Side-chain replacements in a nanobody against ribosomal protein bS16

The starting design is a 121-residue nanobody whose position on its target, small ribosomal subunit protein bS16 from Chloroflexota, cannot be modelled with confidence. Every structure and effect described here comes from prediction, with no measurement of binding.

Target sequence: MIKLRLRRTGSKKRPSYRIVVAPSTAPRDGRFLEIVGYYNPLNDPPTVSVKEARLFHWLSVGGQMTDSLKRILKYHGTIERYNLFKSGELTKEDLDVDTDKEGKVAESTETEVSEVEAPEIEMPEVELPTSG

Starting nanobody: QVQLVESGGGLVQAGGSLRLSCAASGFTLDDYTTWWYRQAPGKEREWVAAILGLIDDTWYADSVKGRFTISRDNAKNTVYLQMNSLKPEDTAVYYCNVRRIVGLSGSESYWGQGTQVTVSA

The two are predicted to dock like this:
């Protein structure tokens, strides 16, 4: 089974999260198959970035989101867009488009660069830092 | 209708402790990231601590790490800042702020009015 979840990364003074695809049997801190986005809760305003085509592919083949990821993507509007994609109201050409500008500048044929795993080992694996 | 209210500030001697509260009404806190900021006279507002909604992840500024603890009680719709080992440089007005992502580039944000903390030498 495939899970989509948040993986803590970044520096100790500015931690952030990657949205990753991983086998459900993999340790949270272990190997993952793909990075499909990021979440920076400490930005002002907080930010989410999603590779929609990749995310929707994994969801369509039965990938399961954790509750925290699902809620974040719900407030971002990604869940609604996935439902529109499933219904056919959005197509592949509608995904990953820069909504600030209609230039199609972001979606060339080989723009997906997914290779960054630099500092993921430092962070505790067990969920989150205990706050209470 | 929508409010954040800080409380629990006051005057305390160095080495003492205070617990600040940030209580929300008109909305629920559990989806919001809650921040504590502080601002000393004549200085810029600075971040102190944060706790994520939905996720129990917390972060602290280096100047307060180990002394301050942020926590959330969802049943009371309140976030707390426990401040221990207080120092005169912790003197400031403390503000809570909550933020949540709305859409691709938007957010909801609310600020409290602040509570004064004064730490005497």
């Amino acid at each position: 089974m495939i899970k989509l979840r948040l993986r803590r990364t970044g520096s100790k003074k500015r931690p952030s999260y990657r949205i990753v695809v991983a086998p459900s049997t993999a340790p949270r801190d272990g190997r993952f198959l793909e990075i499909v986005g990021y979440y920076n809760p400490l930005n002002d305003p907080p930010t989410v970035s999603v590779k929609e085509a990749r995310l929707f592919h994994w969801l369509s083949v039965g990938g399961q989101m954790t509750d925290s990821l699902k809620r974040i993507l719900k407030y971002h509007g990604t869940i609604e867009r996935y439902n529109l994609f499933k219904s056919g109201e959005l197509t592949k050409e509608d995904l990953d488009v820069d909504t600030d500008k209609e230039g199609k500048v972001a979606e060339s044929t080989e723009t997906e660069v997914s290779e960054v795993e630099a500092p993921e080992i430092e962070m505790p694996e067990v969920e989150l830092p205990t706050s209470g | 209708q929508v409010q954040l209210v800080e409380s629990g500030g006051g005057l305390v001697q160095a080495g003492g402790s205070l617990r600040l509260s940030c209580a929300a009404s008109g909305f629920t806190l559990d989806d919001y990231t809650t921040w504590w900021y502080r601002q000393a006279p004549g200085k810029e507002r600075e971040w102190v601590a944060a706790i994520l909604g939905l996720i129990d992840d917390t972060w602290y500024a280096d100047s307060v790490k180990g002394r301050f603890t942020i926590s959330r009680d969802n049943a009371k719709n309140t976030v707390y800042l426990q401040m221990n080992s207080l120092k005169p440089e912790d003197t400031a007005v403390y503000y809570c702020n909550v933020r949540r992502i709305v859409g691709l580039s938007g957010s909801e944000s609310y600020w409290g009015q602040g509570t004064q903390v004064t730490v005497s030498a």

Residues are numbered sequentially along each chain, without an antibody numbering scheme. Each variant is made from the current lead, initially the starting design, and compared with it.

W59R + L104T scores below the starting design. It puts a positive charge in place of a CDR2 aromatic ring and a small polar group in place of a CDR3 leucine. Neither design docks reliably, so no contact explains the decline.

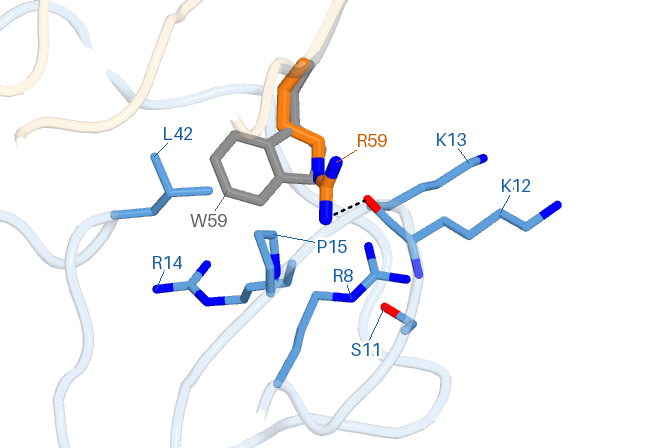
W59R near target Arg8, Arg14 and Pro15, with the old binder laid onto the new pose, the old side chain gray, the new one orange and target residues blue. Only one of the repeated predictions is pictured each time, with dashes for its possible hydrogen bonds; some don't hold up in repeat predictions, and the text doesn't count them.

D31N ranks lower than the starting design. The amide keeps the size of this CDR1 side chain while removing its charge, and the binding position remains unresolved.

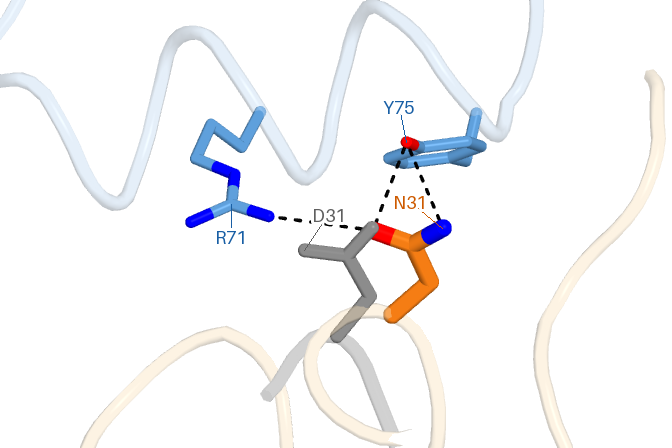
D31N with target Arg71 and Tyr75.

With T58Y + W59M, predicted binding is essentially unchanged. CDR2 gains a ring at one position and trades a ring for a flexible chain at the next. The complex stays uncertain, and the pair is not kept.

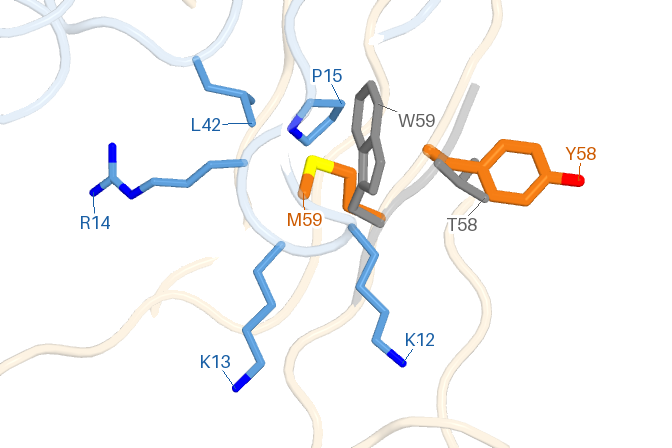
T58Y + W59M near target Lys13, Arg14 and Pro15, with the old binder laid onto the new pose.

D57Q scores below the starting design. Glutamine lengthens this CDR2 side chain and neutralizes it, but there is no dependable model of what either residue touches.

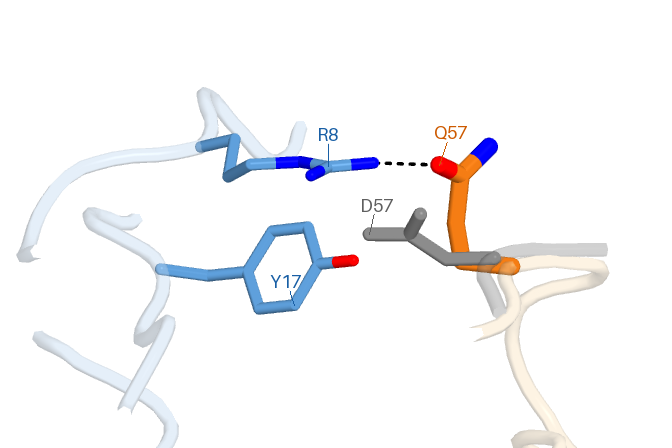
D57Q with target Arg8 and Tyr17, the old binder laid onto the new pose.

I101F reduces predicted binding. It exchanges a branched aliphatic side chain in CDR3 for a larger, flat ring, and the nanobody's placement is still in doubt.

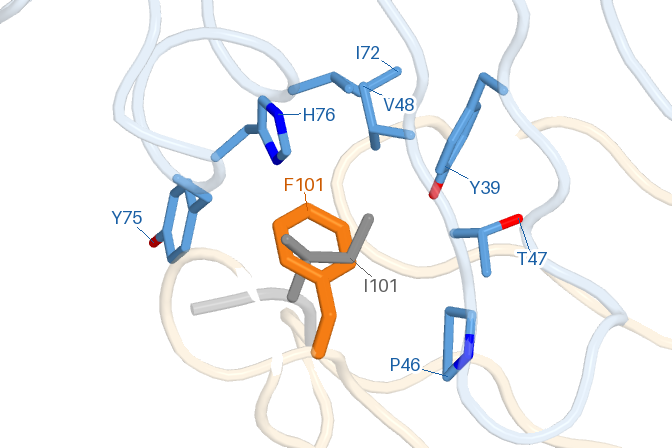
I101F among target Tyr39, Pro46, Val48, Tyr75 and His76.

D31L + T58V ranks lower than the starting design. Polar side chains in CDR1 and CDR2 become hydrophobic without a defined interface emerging, so the cause is unknown.

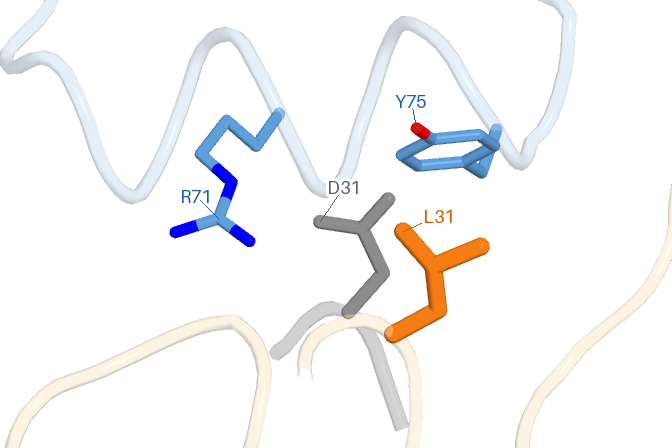
D31L with target Arg71 and Tyr75.

T33D scores far above the starting design and becomes the current lead. Where Thr33 had no assignable partner, the new CDR1 aspartate hydrogen-bonds to Tyr39 on a target strand. A carboxylate is a good acceptor for a tyrosine hydroxyl, and this bond may help fix the nanobody's orientation. The complex is now well defined, with CDR2 against target Arg8 and Tyr17 and CDR3 reaching target His76.

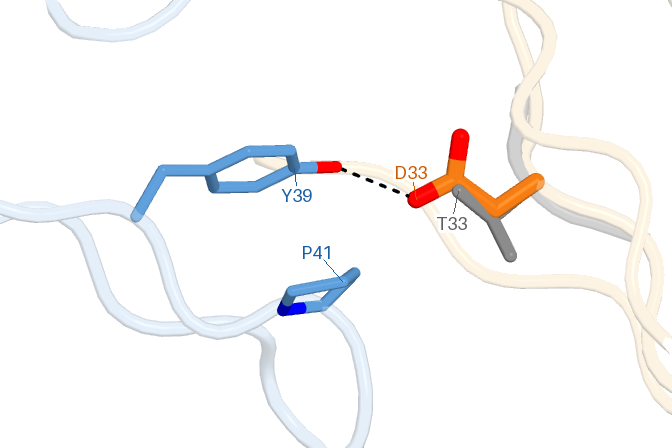
T33D with target Tyr39 and Pro41.

D57Y + W59Y ranks far lower than the current lead. In the lead, binder Asp57 forms a salt bridge with target Arg8, binder Trp59 lies against target Arg8, Pro15 and Tyr17, and both hydrogen-bond to Tyr17. The new Tyr57 only grazes Arg8 and Tyr17, while Tyr59 rests on target Pro15 and Leu42.

The nanobody also shifts, losing the bond from its Asp33 to target Tyr39 and the packing of its Trp35 on target Pro15 and Pro41. Binder Ile55 gains contact with Tyr39 and the binder's Gly53 backbone bonds to target Arg71, but binder Arg72 comes close to that same positive charge. The lost polar contacts probably outweigh the gains.

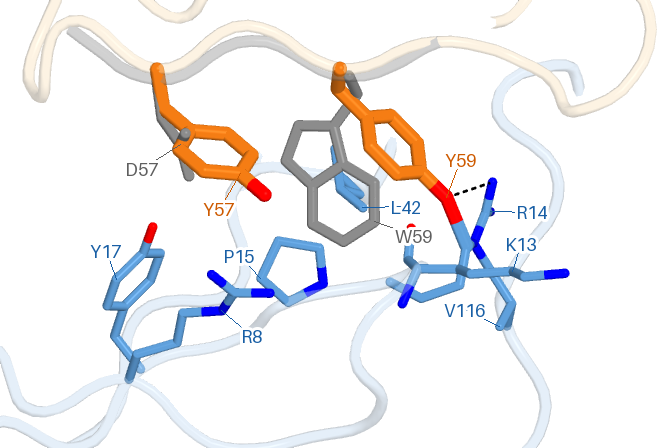
D57Y + W59Y near target Arg8, Pro15, Tyr17 and Leu42, with the old binder laid onto the new pose.

Predicted binding is greatly reduced by L52T + T58F, both in CDR2. The lead's Leu52 sits against target Tyr17 and Pro41, and its Thr58 backbone hydrogen-bonds to target Arg8. The variant cannot be placed reliably. Threonine may be too short and polar to cover that ring pair, although the added bulk at 58 could also be responsible.

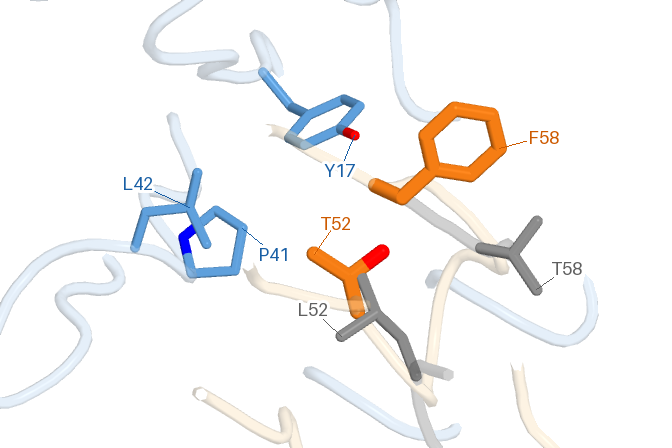
L52T + T58F with target Tyr17, Pro41 and Leu42.

D57V + V102I scores far below the current lead. Valine can make neither the salt bridge to target Arg8 nor the hydrogen bond to target Tyr17 that Asp57 supplies, and the docking becomes uncertain. Since Val102 in CDR3 only brushes target Tyr75, the missing acid is the likelier cause, though it is not isolated.

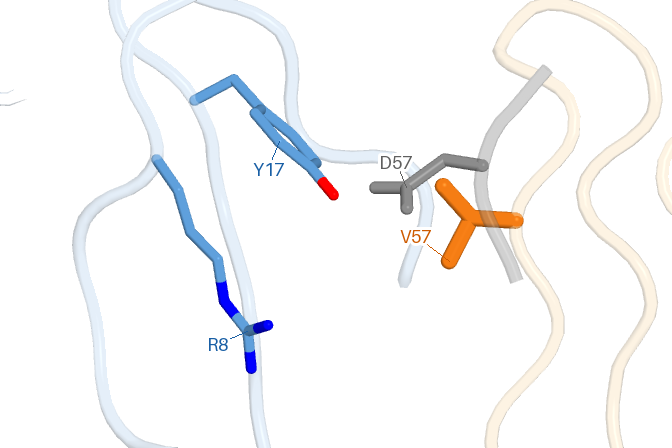
D57V with target Arg8 and Tyr17.

L52F + D57Y also ranks far lower. The binder again gives up its acid beside target Arg8, while a rigid ring replaces the leucine fitted against target Tyr17 and Pro41. No trustworthy arrangement remains, and either lost charge pairing or crowding could be the reason.

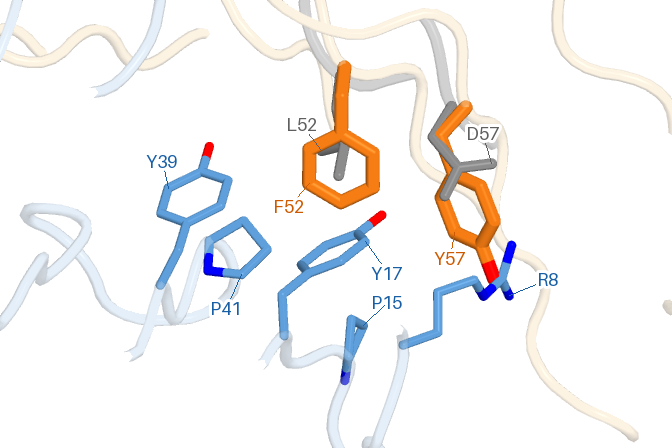
L52F + D57Y near target Arg8, Tyr17 and Pro41, with the variant laid onto the earlier design's pose.

For D33G + L104Y, predicted binding is sharply reduced. Glycine removes the carboxylate bonded to target Tyr39, and tyrosine replaces a CDR3 leucine that leans on target His76. The complex is once more unresolved. This fits an anchoring role for binder Asp33, but leaves the tyrosine's own effect open.

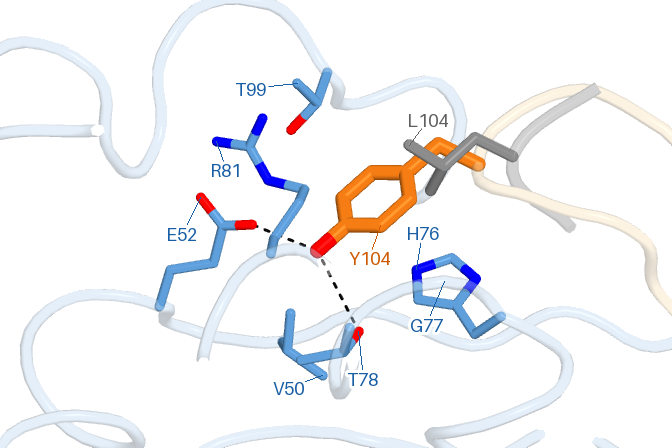
L104Y near target Glu52, His76, Thr78 and Arg81.

S107G scores above the current lead and takes its place. Ser107 in CDR3 lightly touches target Pro45 and Pro46, and glycine keeps only a marginal contact with Pro45. The gains appear further along the loop, where binder Leu104 now makes backbone hydrogen bonds with target His76 and packs against target Arg81. Glycine permits a wider range of backbone angles, which may let CDR3 settle against the end of the target helix.

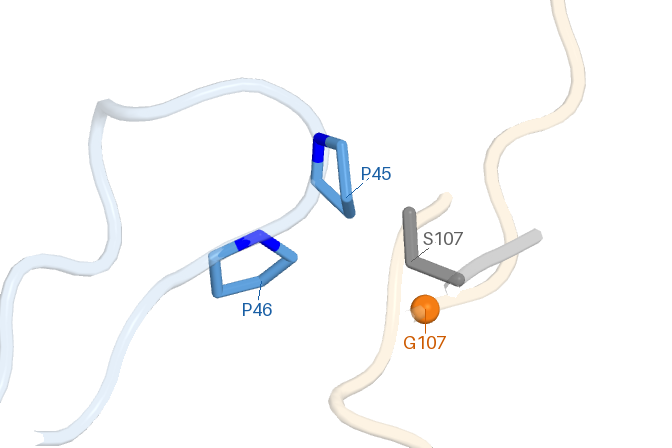
S107G with target Pro45 and Pro46.

W59I ranks lower than the current lead. Isoleucine retains tryptophan's packing on target Arg8 and Pro15 but loses both the packing and the hydrogen bond with target Tyr17. Binder Trp35 also leaves Pro15. New contacts from binder Trp47 to the backbone of target Lys13, and from binder Asp62 to target Lys12, apparently do not compensate. In this orientation the site seems to favor the indole, which combines a broad face with a hydrogen-bond donor.

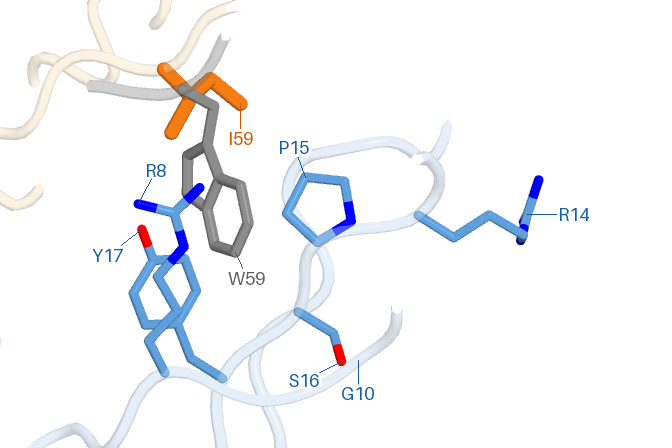
W59I with target Arg8, Pro15 and Tyr17.

D57E + L104Y improves predicted binding and becomes the current lead. Binder Glu57 keeps the aspartate's salt bridge to target Arg8 and hydrogen bond to target Tyr17. One carbon longer, it also pairs with target Arg28 and lies against Tyr17. The binder's Gly53 backbone gains a bond to target Arg71.

Like the leucine before it, binder Tyr104 packs on target His76 and Arg81 and bonds backbone to backbone with His76, though a second bond to His76 is lost. Its ring extends the packing to target Glu52, Gly77 and Thr78, and it hydrogen-bonds to Glu52 and Thr78. Both replacements add contacts, so neither can take sole credit. The earlier decline with Tyr104 may therefore reflect the accompanying loss of Asp33, although that variant also lacked Gly107 and Glu57.

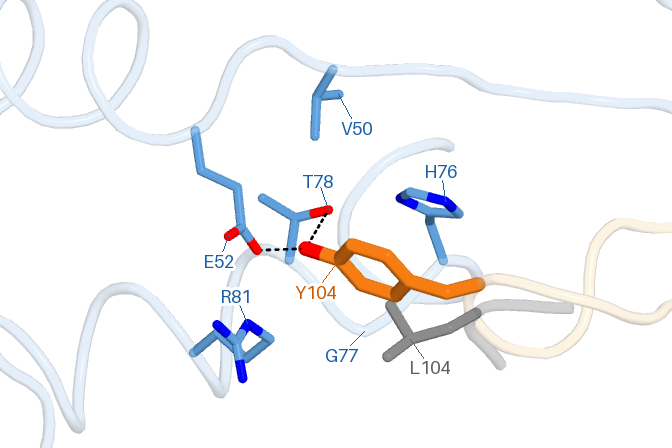
L104Y with target Glu52, His76, Gly77, Thr78 and Arg81.

W59V + I101S scores far below the current lead. In the lead, binder Trp59 covers target Arg8, Arg14, Pro15 and Tyr17, while binder Ile101 nestles among target Tyr39, Pro46, Val48, Tyr75 and His76. Both side chains shrink and the nanobody loses its defined position, plausibly because two packing sites are weakened at once.

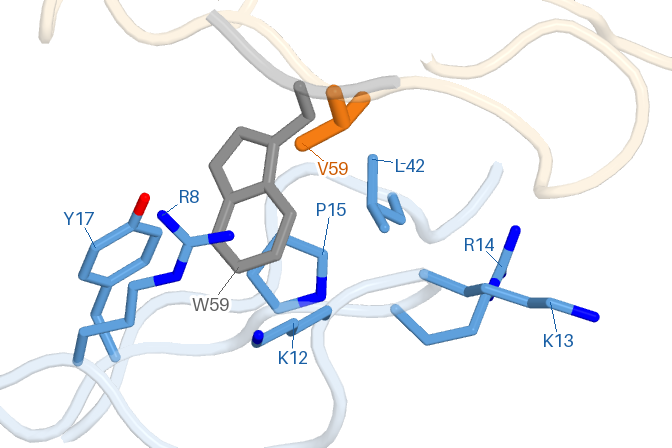
W59V near target Arg8, Arg14, Pro15 and Tyr17.

The best design overall carries T33D + D57E + L104Y + S107G. It ranks far higher than the starting design, and its interface is predicted with confidence.

Final nanobody: QVQLVESGGGLVQAGGSLRLSCAASGFTLDDYDTWWYRQAPGKEREWVAAILGLIDETWYADSVKGRFTISRDNAKNTVYLQMNSLKPEDTAVYYCNVRRIVGYSGGESYWGQGTQVTVSA

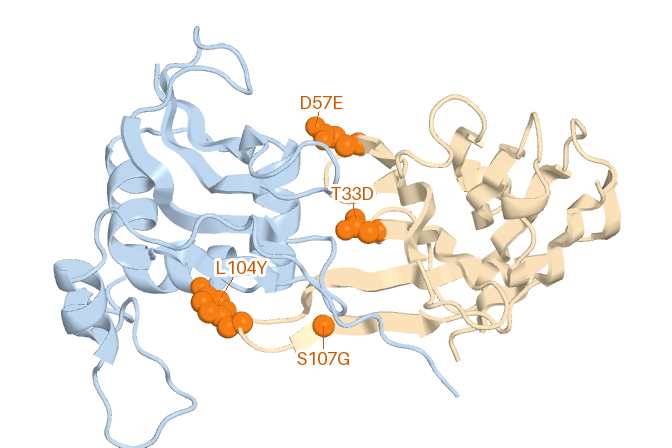
The whole final complex, with the target pale blue, the binder pale orange and side chains that differ from the start as orange spheres.

The predictions favor a binder that surrounds hydrophobic packing with well-placed acids. The clearest preference is for aspartate at binder position 33, facing target Tyr39. Position 57 favors an acid beside target Arg8 and Tyr17, with glutamate also reaching Arg28. Trp59 and Leu52 cover the target surface around Pro15, Tyr17 and Pro41, and Ile101 fills a largely hydrophobic site between target Tyr39 and Tyr75. Further along CDR3, glycine is favored at 107, and tyrosine at 104 offers a ring and a hydroxyl to the target patch of Glu52, His76, Thr78 and Arg81.

Other contacts in the final model were never varied in the docked complex. Binder Leu54 and Ile55 pack against the target helix bearing Ile72, binder Asp56 pairs with target Arg71, and binder Asp31 and Arg100 hydrogen-bond to target Tyr75. Binder Arg99, Ser109 and Trp111 converge on target Asp44.

The predictions argue against removing the acid at 33 or 57, shrinking Trp59 in the docked complex, or exchanging Leu52 or Ile101 for a small polar residue or a phenyl ring. Much of this evidence comes from paired replacements or uncertain structures, so the individual penalties remain inferences.